Engineer: The target is Arabidopsis thaliana LOB domain-containing protein 9: MDVSRVNVKRAPCALCTTKNKRCPKKCDFAPYFPAERKGEYENAHKLFGTSNIIKMMRFASKDKQRDMLASSILMEGDAWKKDPARGGFGMIQKLKWQIELRKIYLNELKEKIKVEKEKTELRL
The starting binder is: DVSEAIKVLEKLSQMAQKEKGVSPETKKERQKIFKEAKKALEKGDLDKAADIIFELVDKYGPNSEFFSPYFTLFIIYLLQYILRNL

Co-folded model of the target and the binder:
Amino acid sequence: MDVSRVNVKRAPCALCTTKNKRCPKKCDFAPYFPAERKGEYENAHKLFGTSNIIKMMRFASKDKQRDMLASSILMEGDAWKKDPARGGFGMIQKLKWQIELRKIYLNELKEKIKVEKEKTELRL
Amino acid sequence: DVSEAIKVLEKLSQMAQKEKGVSPETKKERQKIFKEAKKALEKGDLDKAADIIFELVDKYGPNSEFFSPYFTLFIIYLLQYILRNL
């Protein structure tokens, strides 16, 4: 037992636990891979390995992008566990539907704006 | 910031070029598609960028060796970026 700085704190994050290392109080990875998500992290670890996960997390330059990337890492691990033949393809199809719906909505707004501008121009 | 999305496309392009067992013709076609997606992102045309990426996924989809866990990770990341910024 390390007695130098024993404090009550959150459980070690999934990444540090998998590395078999002490999780520091201000762990760079704890916000993204908390102990509560250890099962999800294990799937991603089996798929990528912890050193690659660290490299991928450092690919994102901002905290917001790091959140998105960490979410993608965990989703990929889960998707490949659930469907080893197709993996993340189900999530890609879901994202395709979401993007297409968003594009349809934006197109409808653009057409409404164009029609209103033409009406205004004609009445002047 | 579109620069992050361009970094992801560059990573995908590098990964596609390094894939073993892929014909030079297929690698050249993939590179052309990635170049088109990059141009769309540089113009801020996320609509077109998404369409190009879906063409890539549809053409080289889940029954090919192209579709690795690392590749799908970056595709998902890029699509999430596009959705949030569309």
């Amino acid at each position: 037992m390390d007695v130098s700085r024993v404090n009550v704190k959150r459980a070690p994050c999934a990444l540090c636990t998998t590395k078999n290392k002490r999780c520091p109080k201000k762990c760079d990875f704890a916000p993204y891979f908390p102990a509560e998500r250890k099962g999800e992290y294990e799937n991603a670890h089996k798929l990528f390995g912890t050193s690659n996960i660290i490299k991928m997390m450092r690919f994102a330059s901002k905290d917001k992008q790091r959140d998105m990337l960490a979410s993608s890492i965990l989703m990929e691990g889960d998707a490949w566990k659930k469907d080893p033949a197709r993996g993340g393809f189900g999530m890609i199809q879901k994202l395709k539907w979401q993007i297409e719906l968003r594009k349809i909505y934006l197109n409808e707004l653009k057409e409404k704006i164009k029609v209103e501008k033409e009406k205004t121009e004609l009445r002047l | 910031d579109v620069s992050e999305a361009i970094k992801v496309l560059e990573k995908l392009s590098q990964m596609a070029q390094k894939e073993k067992g892929v014909s030079p013709e297929t690698k050249k076609e993939r590179q052309k598609i990635f170049k088109e997606a990059k141009k769309a992102l540089e113009k801020g045309d996320l609509d077109k960028a998404a369409d190009i990426i879906f063409e890539l996924v549809d053409k080289y989809g889940p029954n090919s060796e192209f579709f690795s866990p690392y590749f799908t990770l970056f595709i998902i990341y890029l699509l999430q970026y596009i959705l949030r910024n569309l």

Analyst: All structures and binding outcomes here are predicted, not measured.

Engineer: The first binder mutant has K to L at position 7, T to K at 72, L to Y at 79 and Q to A at 80. What happens?

Analyst: The original residues touch target F59, E76, S72 and the I92/L95/I99 patch. The mutant ranks far lower, with no reliable placement. Crowding near target I92 is one possible cause.

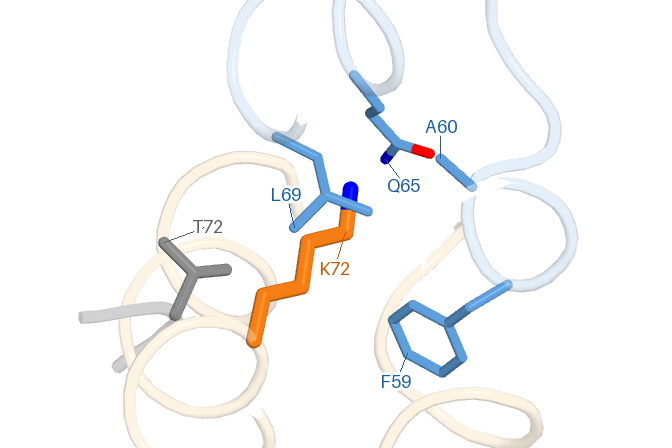
T to K at position 72, with the old binder overlaid on the new pose, shows the old side chain gray, the new orange and target F59, Q65 and L69 blue. Here and below, any dashes link polar atoms that lie close in one sampled model; only those that persist from model to model count as bonds in the text.

Engineer: And V to I at position 8, I to F at 76 and Y to F at 77?

Analyst: These touch target F59, M91/I92/L95 and M68/L69, respectively. This ranks far higher and becomes the parent. Binder I8 reaches target A60, Q65 and L69, F76 adds target S72, M75 and E76, and F77 keeps its packing. Fuller hydrophobic contact probably helps.

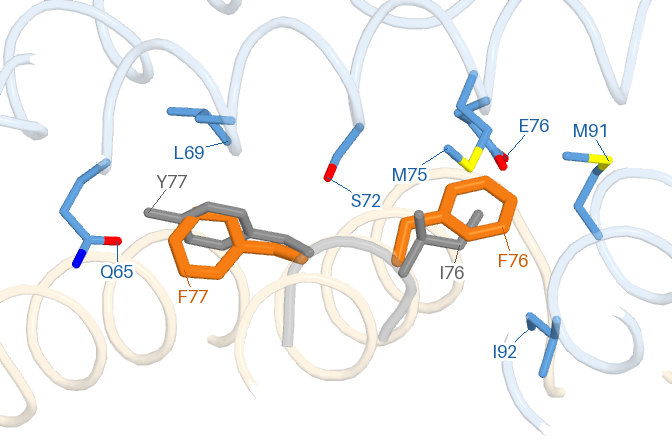
I to F at position 76 and Y to F at 77 appear with target L69, M75 and M91.

Engineer: What about P to G at position 62, I to L at 75 and R to N at 84?

Analyst: Binder P62 meets target F89, I75 meets target I92, and R84 pairs with target D67. Predicted binding becomes less likely. Leucine keeps its contact, but glycine and asparagine only graze the target, so lost packing and charge pairing may matter.

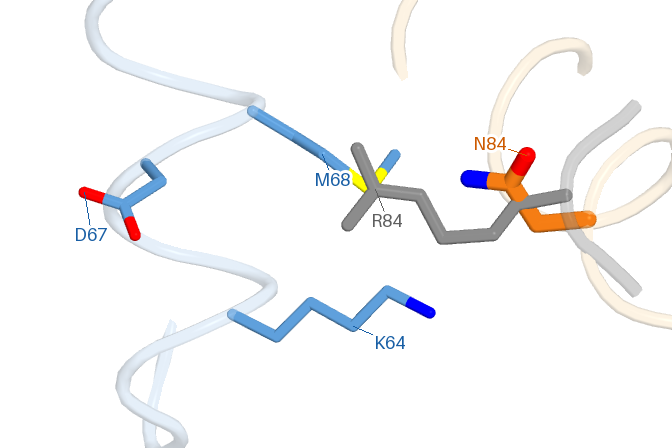
R to N at position 84 appears with target K64, D67 and M68.

Engineer: V to L at position 57, T to S at 72 and I to L at 75?

Analyst: The parent residues contact target F89, E76, G88 and I92. The ranking falls sharply. Binder L57 makes little contact, S72 trades packing for a hydrogen bond to target E76, and L75 still meets target I92. Looser packing may contribute.

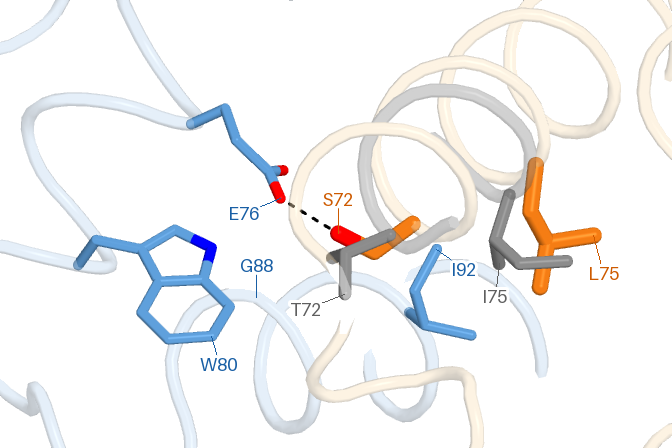
T to S at position 72 and I to L at 75 appear with target E76 and I92.

Engineer: I to V at position 8, D to E at 51, F to L at 76 and F to Y at 77?

Analyst: Binder D51 pairs with target K103, while the others cover target residues including L69 and M75. This ranks far lower. The salt bridge goes, valine only brushes target F59, and leucine keeps just target M91 and I92, suggesting an underfilled interface.

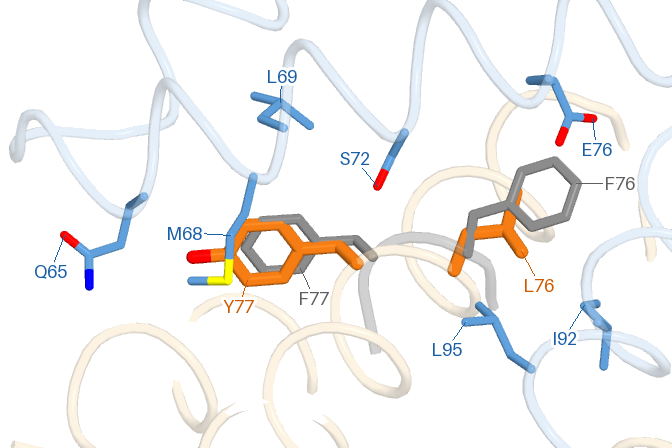
F to L at position 76 and F to Y at 77 appear with target M68, L69 and I92.

Engineer: T to N at position 26, I to V at 33, F to K at 54 and Q to R at 80?

Analyst: The first two lack steady target contacts. Binder F54 lies against target K96, I99 and E100, and Q80 hydrogen-bonds to target S71 and S72. Binding is far more likely by the model, making this the parent. Lysine retains target K96. Arginine keeps both serine bonds, bonds to target M68's backbone and lies along M68, M75 and L95. Its reach plausibly helps, though no mutant isolates it.

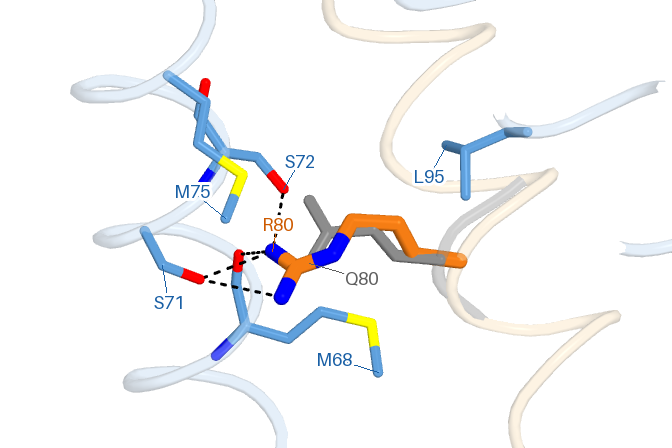
Q to R at position 80 appears with target M68, S71 and S72.

Engineer: How about A to L at position 50, V to L at 57 and T to S at 72?

Analyst: Alanine grazes target I99, valine meets target F89 and K96, and threonine meets target E76, G88 and I92. This ranks slightly higher and carries forward. The leucines add packing against target I99 and I92, and serine bonds to target E76. Two of these replacements appeared in a much poorer mutant, so context apparently matters.

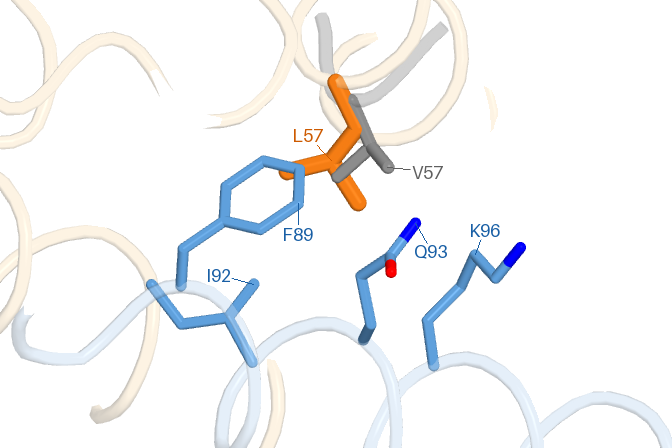
V to L at position 57 appears with target F89, I92 and K96.

Engineer: G to V at position 61, F to M at 77 and R to N at 80?

Analyst: Glycine skims target F89, and the others grip the target helix around M68. The mutant ranks far lower and has no dependable pose. Disturbing that grip or straining the binder's loop could be responsible.

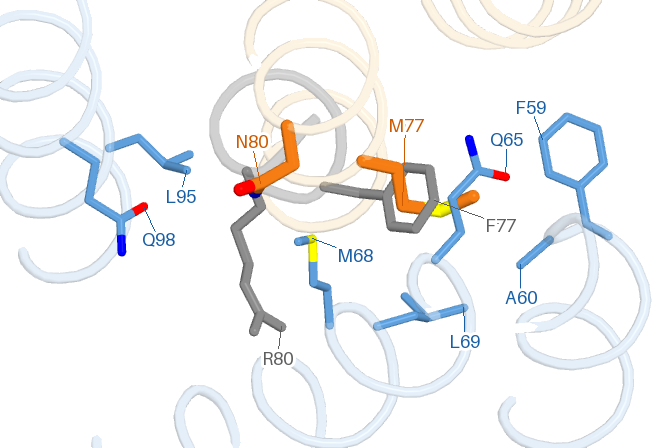
R to N at position 80 and F to M at 77 appear with target M68, L69 and L95.

Engineer: E to Q at position 4, P to I at 62, Y to H at 70 and F to H at 77?

Analyst: Their target partners include S61/K62, R86/F89, F48/N52 and M68/L69, respectively. Modelled binding is far less likely, and the placement is uncertain. Polar histidines may suit the hydrophobic surfaces poorly.

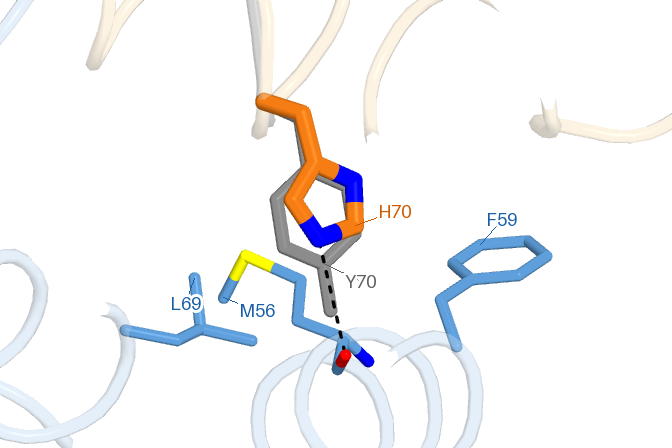
Y to H at position 70 appears with target M56, F59 and L69, the old binder overlaid on the new pose.

Engineer: D to E at position 47, R to L at 80 and L to F at 83?

Analyst: Aspartate pairs with target K103, arginine bonds to target M68, S71 and S72, and leucine meets target I99 and R102. This one ranks lower. Binder E47 and F83 keep those partners, while L80 packs without arginine's hydrogen bonds, a plausible cost.

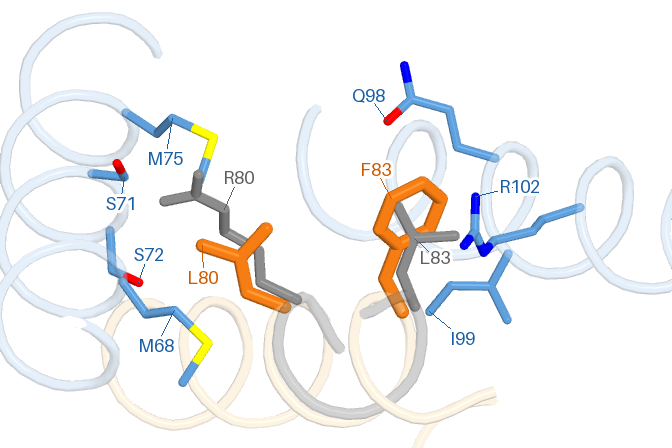
R to L at position 80 and L to F at 83 appear with target S71, S72 and I99.

Engineer: K to W at position 11, K to Y at 54, G to Y at 61 and Y to W at 70?

Analyst: The parent residues sit by target F59, K96/E100, F89 and F48/N52. The ranking hardly moves, so the parent stays. Binder W11 spreads across target N52, K55, M56 and F59, while binder W70 loses tyrosine's hydrogen bonds. Gains and losses may cancel.

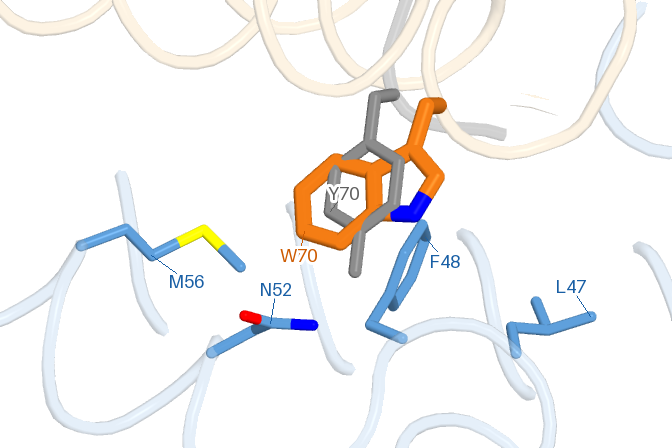
Y to W at position 70 appears with target F48, N52 and M56.

Engineer: K to Y at position 54, P to L at 69 and L to D at 83?

Analyst: Lysine pairs with target E100, proline nestles against target L47, F48 and W80, and leucine covers target I99. The result ranks far lower, without a trustworthy pose. Losing proline's fit or putting charge on a hydrophobic patch could explain it.

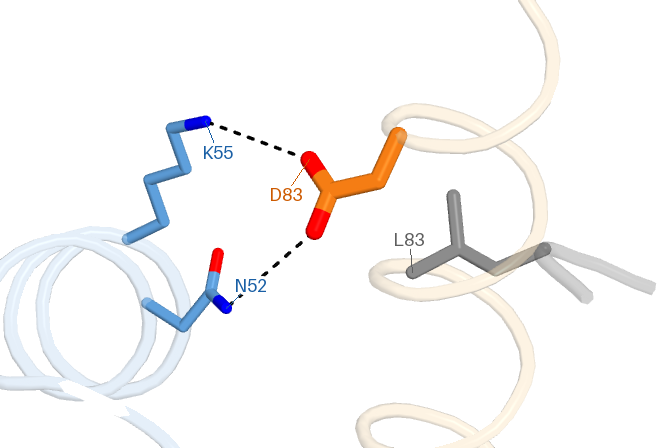
L to D at position 83 appears with target N52 and K55, the old binder overlaid on the new pose.

Engineer: I to E at position 8, K to R at 54 and R to Y at 80?

Analyst: Isoleucine touches target F59, A60, Q65 and L69, while the others bond to target E100 and M68/S71/S72. Predicted binding is much less likely. Glutamate loses target Q65 and L69, arginine lacks the salt bridge, and tyrosine only packs. Any of these losses may contribute.

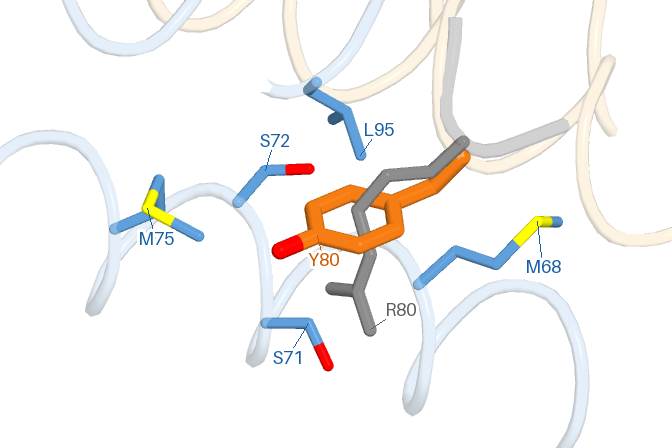
R to Y at position 80 appears with target M68, S71 and S72.

Engineer: P to G at position 62, Y to K at 70 and R to N at 80?

Analyst: These contact target R86/F89, F48/N52/M56 and M68/S71/S72. The mutant ranks lower. Asparagine still bonds to target S72, but glycine and lysine scarcely reach target F89 and F48, which suggests lost packing.

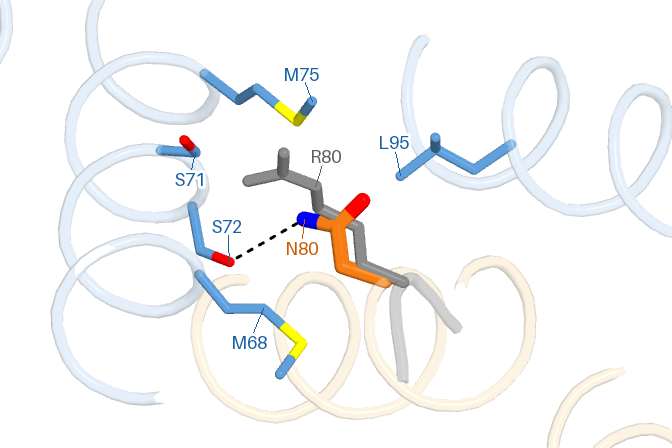
R to N at position 80 appears with target M68, S72 and M75.

Engineer: M to N at position 15, Y to N at 70, Y to I at 81 and R to E at 84?

Analyst: The first pair covers target N52 and M56, and the second sits near target M68. The ranking is about level, and the parent stays. Both asparagines bond to target N52, isoleucine meets target M68, and glutamate pairs with target K64, perhaps offsetting reduced packing.

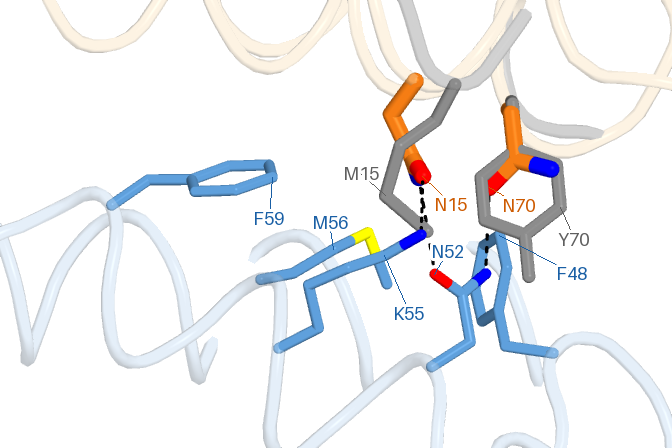
M to N at position 15 and Y to N at 70 appear with target F48, N52 and K55.

Engineer: F to I at position 76, R to N at 80 and R to Q at 84?

Analyst: Phenylalanine lies among target M75, M91 and I92, and both arginines touch target M68. Predicted binding is essentially unchanged, so the parent remains. The replacements preserve much of the packing, and asparagine bonds to target S72, so arginine seems dispensable in this combination.

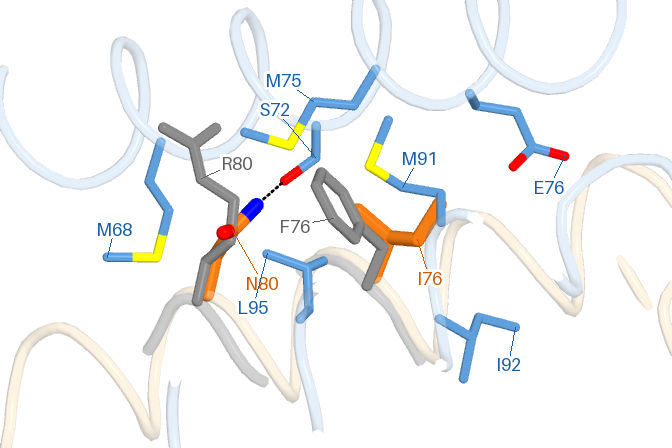
F to I at position 76 and R to N at 80 appear with target S72, M75 and M91.

Engineer: Which design ranks highest overall?

Analyst: The current parent, far above the start, carrying I8, N26, V33, L50, K54, L57, S72, F76, F77 and R80: DVSEAIKILEKLSQMAQKEKGVSPENKKERQKVFKEAKKALEKGDLDKALDIIKELLDKYGPNSEFFSPYFSLFIFFLLRYILRNL

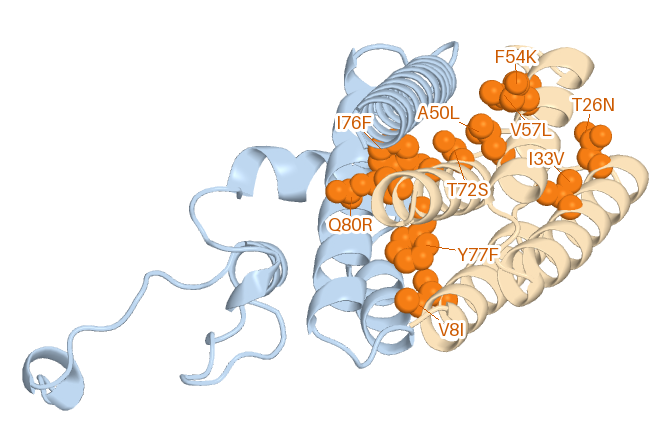
The final complex shows the target pale blue, the binder pale orange and side chains differing from the start as orange spheres.

Engineer: What does this target want from a binder?

Analyst: The predictions favor a hydrophobic helix face: binder P69 against target F48 and W80, L73 against target M56 and I73, F or I at 76 against target M75 and M91, F77 against target M68 and L69, and L79 and L83 along target I99. Binder I8, L50 and L57 extend that surface.

They also favor a hydrogen-bonding side chain at binder 80 that reaches target S72, and one at binder 70 that keeps contact with target F48 and N52. Mutants with acidic residues at 8 or 83, lysine at 70 or 72, or no proline at 62 or 69 rank lower. Because replacements always come in groups, these individual preferences remain inferences.